# Editing a minibinder against a bacterial XRE-family regulator

The target was a bacterial DNA-binding transcriptional regulator with an XRE-family helix-turn-helix domain: MDDIALYEAAKAADDGNRIPAEVLYATLDGAHRIKAWRNYRKLTLQALADSAGISKAFLSQIENGKRTGTIAVLSALARALDVPVDLLAE

The starting design was a 92-residue minibinder: SSELERKEKRRRLLRLLVELAEEIGEPVEDFAKELEAFSIIAVEKGISAENAENAVLNMIEEQYGPEAAKKARKVFENPEFREKLKKILEED

Computed backbone of the complex, before any changes:
């Protein structure tokens, strides 16, 4: 794949969504995307879990990579964080 | 484990590109999604460091304009920066 094709493919993937610098740097340092967004929104683990309708323990396991949330759980978390679900998916 | 290794390569590449944007004094927020997509594609397709550099310079010029691209070209003239890019894309 040459440089022109690579440039065009990357451009086509641009959906206009912004990623705050704080979220970007946290994920580059290894934080789970959900945790990075939760910290950016200044939510406690308990507050996000309550808003998403899941237990604090389950959310902690997701944030630590010990469990993978279902699509329904990820959608609830995305709504609670006020971000598109694509920004939480790997 | 090769999935994990590719994920690590993508993260290392994305970090290097974010550092480039910061070094030339440009904000990353509106560019981050495009840089993430670039990092995924470049690692998955096994792009050479030379082609990656050329594509990044084109992306920076489109995003930030020709003066930013000129600053980015100076960063790429640093052999340490080029060697980091080459290590990420062309090794292992």
């Amino acid at each position: 794949m040459d440089d022109i094709a690579l440039y065009e493919a990357a451009k086509a993937a641009d959906d206009g969504n912004r990623i705050p610098a704080e979220v970007l740097y946290a994920t580059l340092d290894g934080a789970h995307r959900i945790k990075a967004w939760r910290n950016y929104r200044k939510l406690t683990l308990q507050a996000l879990a309550d808003s998403a309708g899941i237990s604090k323990a389950f959310l902690s396991q997701i944030e630590n990579g010990k469990r993978t949330g279902t699509i329904a759980v990820l959608s609830a978390l995305a709504r609670a964080l006020d971000v598109p679900v694509d920004l939480l998916a790997e | 484990s090769s999935e994990l290794e590719r994920k690590e390569k993508r993260r290392r590449l994305l970090r290097l590109l974010v550092e480039l944007a910061e070094e030339i004094g440009e904000p990353v927020e509106d560019f981050a999604k495009e840089l993430e997509a670039f990092s995924i594609i470049a690692v998955e397709k096994g792009i050479s460091a030379e082609n990656a550099e050329n594509a990044v310079l084109n992306m920076i010029e489109e995003q930030y304009g020709p003066e930013a691209a000129k600053k980015a070209r100076k960063v790429f003239e640093n052999p340490e920066f080029r060697e980091k890019l080459k290590k990420i894309l062309e090794e292992d």

The site comprised the target's N-terminal helix (D3, L6, Y7, A10, K11), a loop from D14 to P20, a helix bearing L24, Y25 and L28, and the nearby R33 and L87. Binder helix 1 lay against the L28 patch, helix 2 ran along the loop, and helices 2 and 3 shared the target's N-terminal helix.

All structures and binding outcomes here were computed rather than measured. Each variant was made from the parent sequence, meaning the best design up to that point.

1. After F38L, predicted affinity was higher. On binder helix 2, phenylalanine had touched only target L6, whereas leucine reached A10 too, suggesting that the smaller side chain fitted this helix face better. The gain came despite a lost backbone hydrogen bond between binder E29 and target I19. The edit was kept.

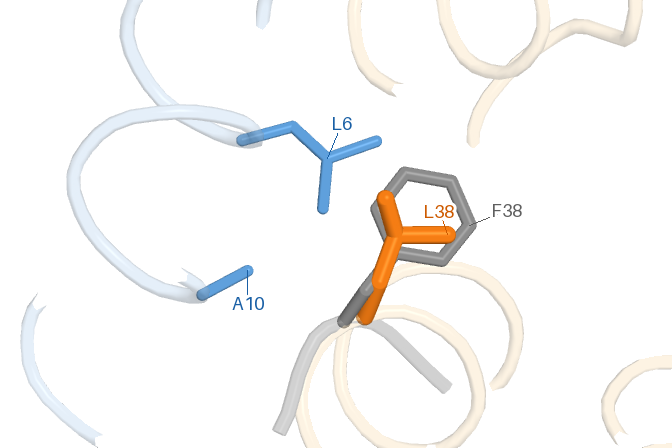
F38L is shown with target L6 and A10, the old side chain in gray, the new in orange and target residues in blue. In every panel, a dashed line is a polar contact in that particular model; the description keeps to bonds found in a majority of the models.

2. Introducing E34P+A68S raised predicted affinity. Binder E34 had formed a salt bridge with target K11 but sat near the negative D14. Proline gave up the bridge and rested against D14, perhaps relieving repulsion. Binder position 68 made no lasting contact either way. Both edits were kept.

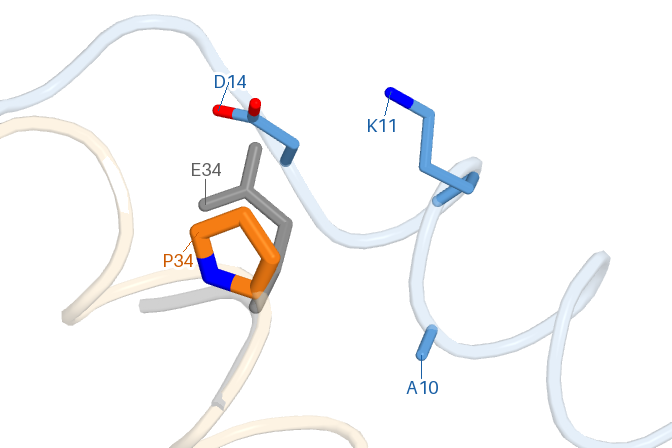
E34P is shown with target A10, K11 and D14.

3. Once F31L+N58Y+E62D was made, the binder was expected to grip more tightly. On helix 3, N58 had touched only target Y7; tyrosine added I4 and a hydrogen bond to D3. Binder D62 retained a hydrogen bond to target Y7 and paired with K11, while position 31 stayed off the interface. All three were carried forward, their shares unresolved.

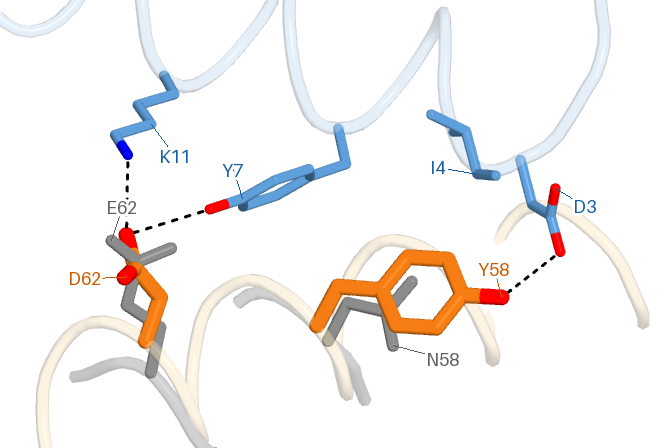
N58Y+E62D is shown with target D3, I4, Y7 and K11.

4. E29Y+N51Y was predicted to be unfavorable. Binder Y29 lay along the target loop but lost glutamate's hydrogen bond to the A21 backbone, while binder Y51 added target D2 to its D3 contact. Binder K33 also lost its salt bridge to target D15. The polar losses may have outweighed the new packing, and the parent sequence stayed.

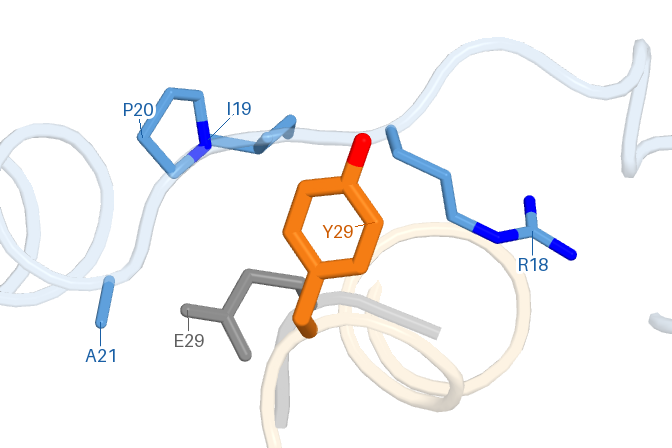
E29Y is shown with target R18, I19, P20 and A21.

5. As a result of K33R+P34I, modelled affinity was gained. Arginine preserved the bridge to target D15, adding N17 and a hydrogen bond to the D86 backbone, despite approaching the target's own R33. Isoleucine covered target A10, K11 and D14, where proline had met only D14. The backbone bond from binder E29 to target I19 returned. Both edits were kept.

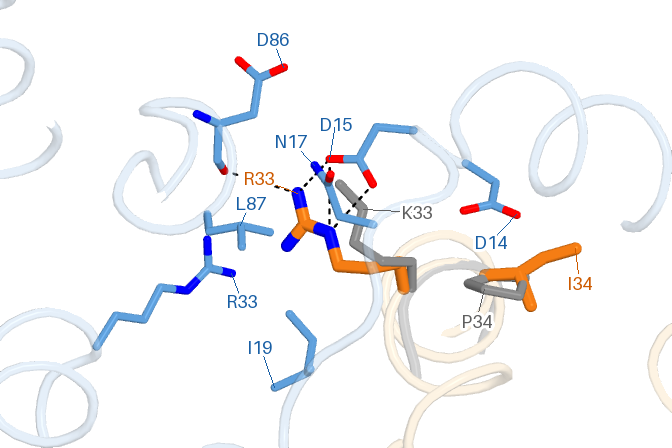
K33R+P34I is shown with target D14, D15, N17, I19, R33, D86 and L87.

6. R11N was predicted to be probably indistinguishable from the parent sequence. On binder helix 1, asparagine reproduced arginine's packing against target L28 and its hydrogen bond to that backbone, so the positive charge seemed dispensable. The edit was not adopted.

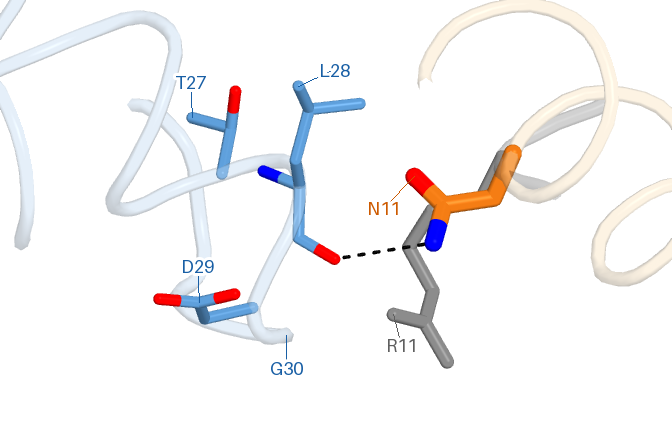
R11N is shown with target T27, L28, D29 and G30.

7. After E22F+A37S, predicted affinity was lower. Binder E22 had hydrogen-bonded to target Y25, whereas phenylalanine found no steady partner. Serine only grazed target A10, against which alanine had packed, perhaps because a hydroxyl suited that nonpolar spot poorly. Both edits were dropped.

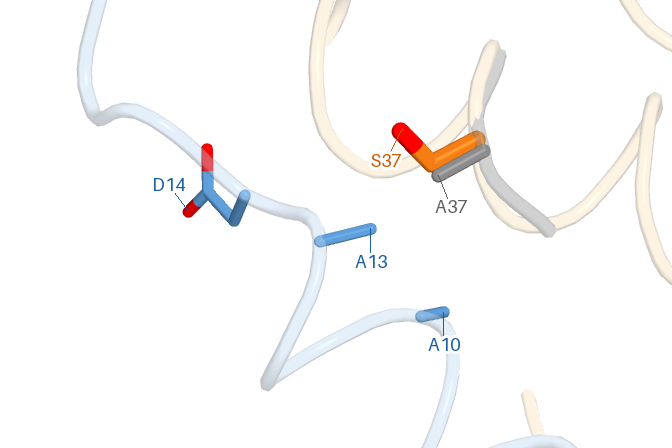
A37S is shown with target A10, A13 and D14.

8. Introducing K45E+N54Y+Y58F left computed affinity about the same. Binder position 45 touched target M1 with either charge. Binder Y54 lost asparagine's hydrogen bond to target D3, and F58 retained only target Y7, letting go of D3 and I4. Those contacts were apparently minor or compensated for. The parent sequence stayed.

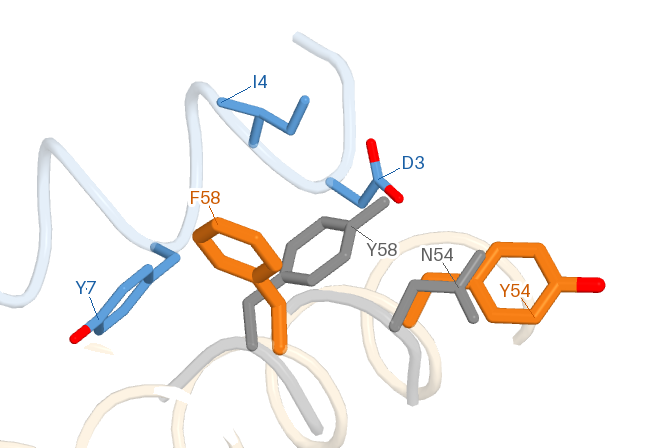
N54Y+Y58F is shown with target D3, I4 and Y7.

9. Once A52G was made, the binder was expected to grip about as tightly as before. Alanine and glycine alike only brushed target L6 from helix 3, so the methyl group probably contributed little. The edit was not adopted.

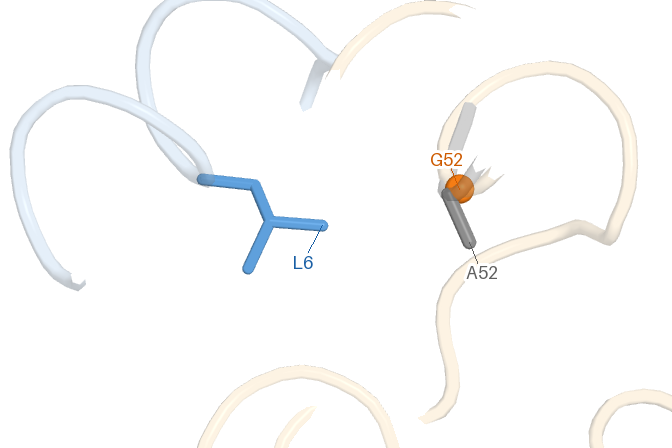
A52G is shown with target L6.

10. R33K+I47V+Y58N was predicted to be strongly unfavorable. Lysine lost the bridge to target D15 and the bond to the D86 backbone, plausibly because it offers fewer hydrogen-bonding directions than arginine. Asparagine lost target D3 and I4, while valine, in a binder loop, retained target M1 and L6. No single edit could be blamed, and all were dropped.

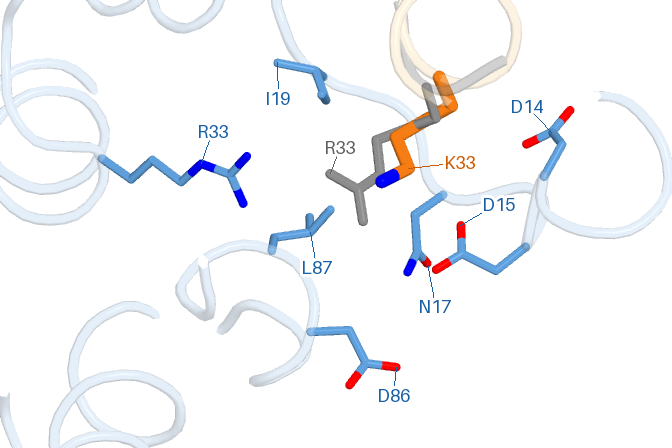
R33K is shown with target D14, D15, N17, I19, R33, D86 and L87.

11. As a result of I34K, modelled affinity was lost. Lysine formed a salt bridge with target D14 but gave up isoleucine's packing against A10 and K11. This lone edit suggested that nonpolar coverage here was worth more than a charge pair. It was discarded.

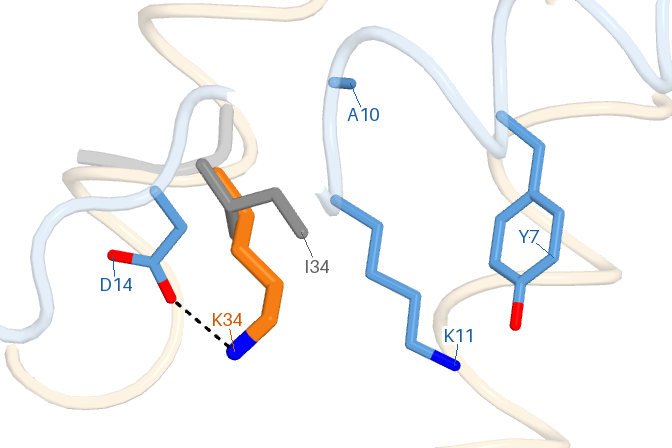
I34K is shown with target Y7, A10, K11 and D14.

12. R10A+I34P was flagged in the predictions as probably looser than the parent sequence. Binder position 10 had no steady contact before or after. Proline again reached only target D14, losing A10 and K11, which fitted the packing argument from I34K. Neither edit was kept.

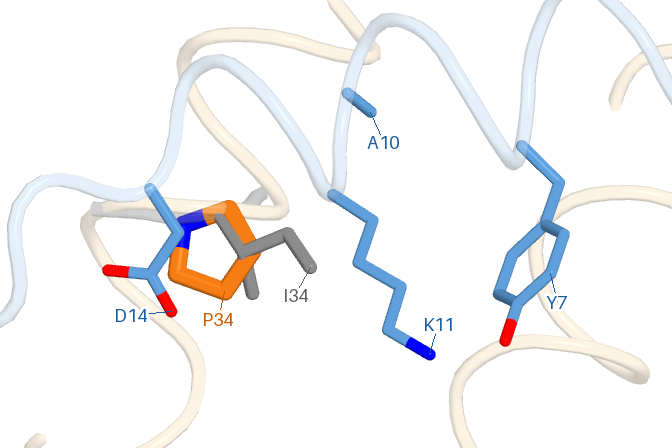
I34P is shown with target Y7, A10, K11 and D14.

13. After E36K+D62E, predicted affinity was much lower. Binder E36 had paired with target R33, and the positive lysine lost that contact. Binder E62 still bonded to target Y7 and K11, making the charge reversal the likelier cause, though it was not tested alone. Both were dropped.

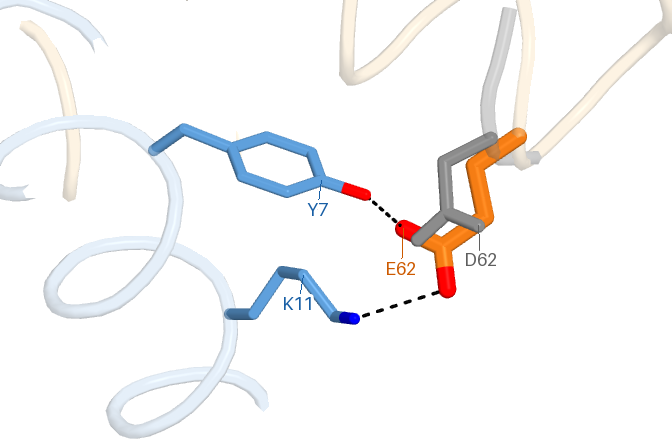
D62E is shown with target Y7 and K11.

14. Introducing R11V+A42L sharply lowered computed affinity. Valine, lacking a side-chain donor, lost the hydrogen bond to target L28 and scarcely reached that residue. Binder L42 met target L6 as alanine had, but binder L38 lost its own hold on L6, possibly through crowding. The parent sequence stayed.

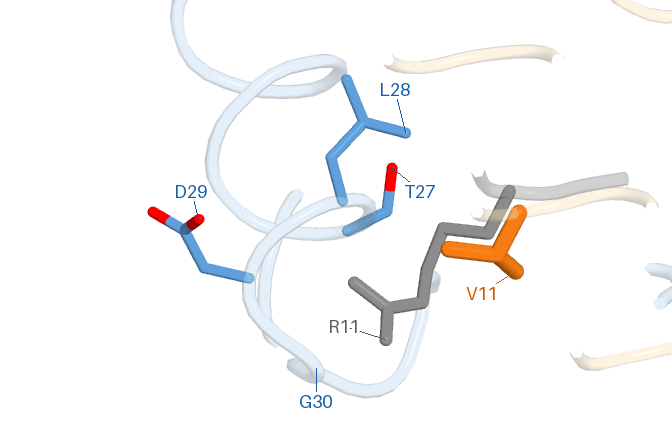
R11V is shown with target T27, L28, D29 and G30.

15. Once A32K was made, the binder was expected to grip far more loosely. Both side chains lay against target I19 and L24, but binder E29 lost its backbone bond to I19. A long, charged residue probably fitted badly in this tight, nonpolar spot. The edit was discarded.

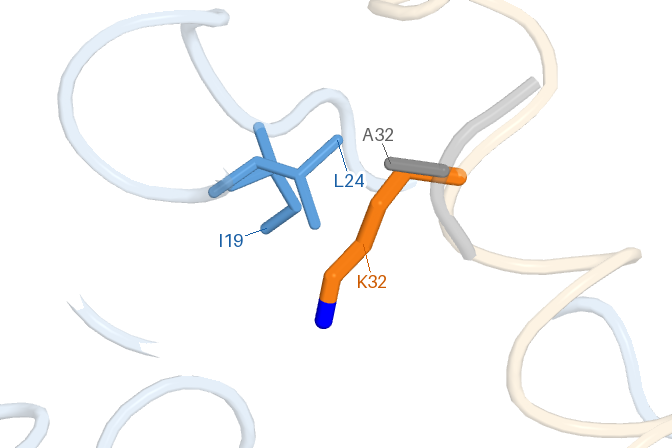
A32K is shown with target I19 and L24.

16. R11W+N51Y was predicted to be strongly unfavorable. Tryptophan preserved the packing and hydrogen bond at target L28, and tyrosine still met target D2 and D3, so the local contacts did not explain the drop. Elsewhere, the backbone bond to target I19 and a contact with N17 disappeared. Neither edit was kept.

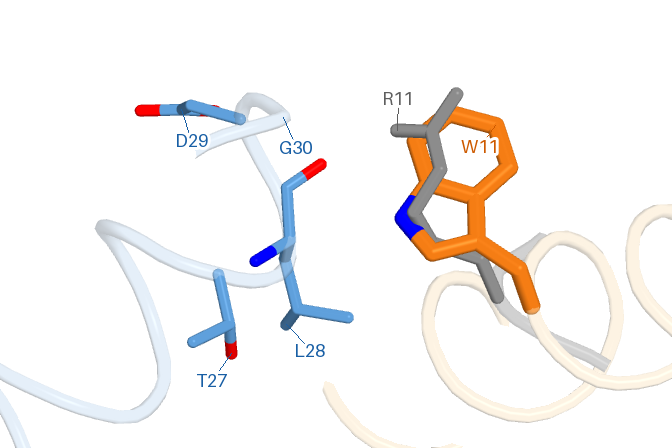
R11W is shown with target T27, L28, D29 and G30.

17. As a result of I34L+A37F, modelled affinity was lost. Leucine retained only target D14, and phenylalanine exchanged alanine's contact with target A10 for A13, D14 and D15. Binder E29 and A32 both lost target I19, as though the added bulk had shifted helix 2. Both edits were dropped.

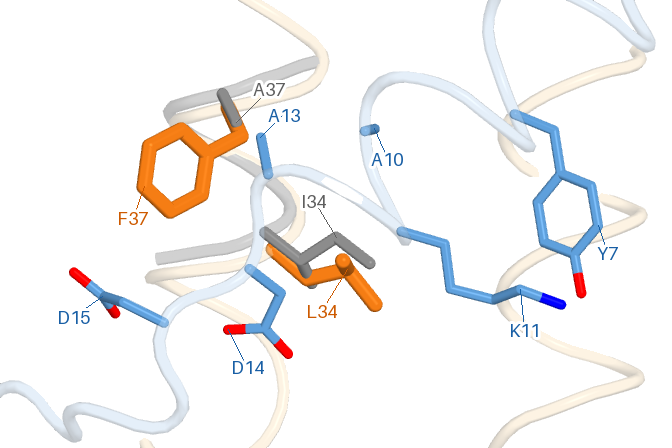
I34L+A37F is shown with target Y7, A10, K11, A13, D14 and D15.

18. L14T+M59S was flagged in the predictions as probably far looser. Threonine still touched target L28, but serine hardly reached target Y7, where methionine had packed. Smaller, polar side chains presumably buried less nonpolar surface, although the two effects were not separated. The parent sequence stayed.

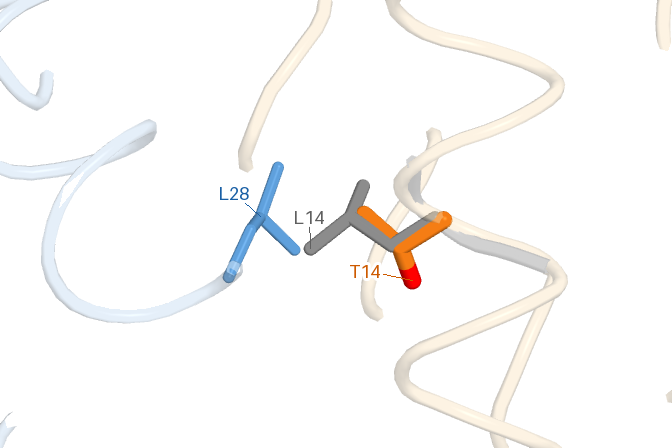
L14T is shown with target L28.

The best design was variant 5, predicted to bind far better than the start, with a confidently modelled interface. It carried F31L+K33R+E34I+F38L+N58Y+E62D+A68S: SSELERKEKRRRLLRLLVELAEEIGEPVEDLARILEALSIIAVEKGISAENAENAVLYMIEDQYGPESAKKARKVFENPEFREKLKKILEED

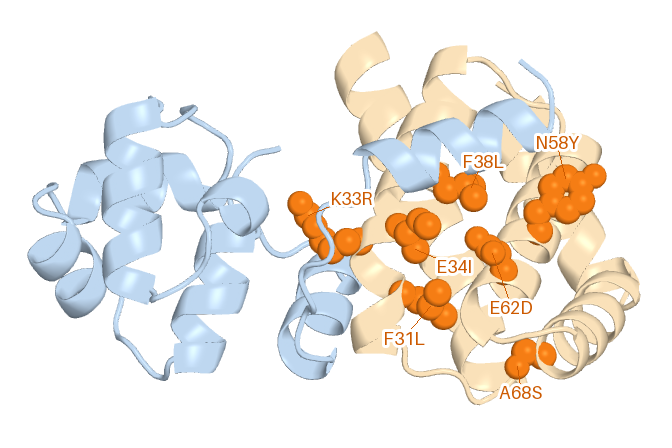
The final complex is shown with the target in pale blue, the binder in pale orange and side chains differing from the start as orange spheres.

Against this target, the predictions favored a closely fitted binder helix 2: alanine at 32 against target I19 and L24, isoleucine at 34 over target A10 and K11, and leucine at 38 against target L6 and A10. Around that packing they favored complementary charges, with binder R33 facing target D15, binder E36 facing target R33 and binder D62 facing target K11, although these preferences came from combined edits.

On the flanks, the favored designs placed an aromatic residue at 58 and methionine at 59 against target Y7, leucine at 14 and a polar hydrogen-bond donor at 11 against target L28, and glutamate at 22 beside target Y25. The clearest things to avoid were lysines at binder positions 32 and 34. With less certainty, the predictions also disfavored a positive charge at 36, bulk at 37 or 42, tyrosine at 51, and small polar residues at 14 and 59.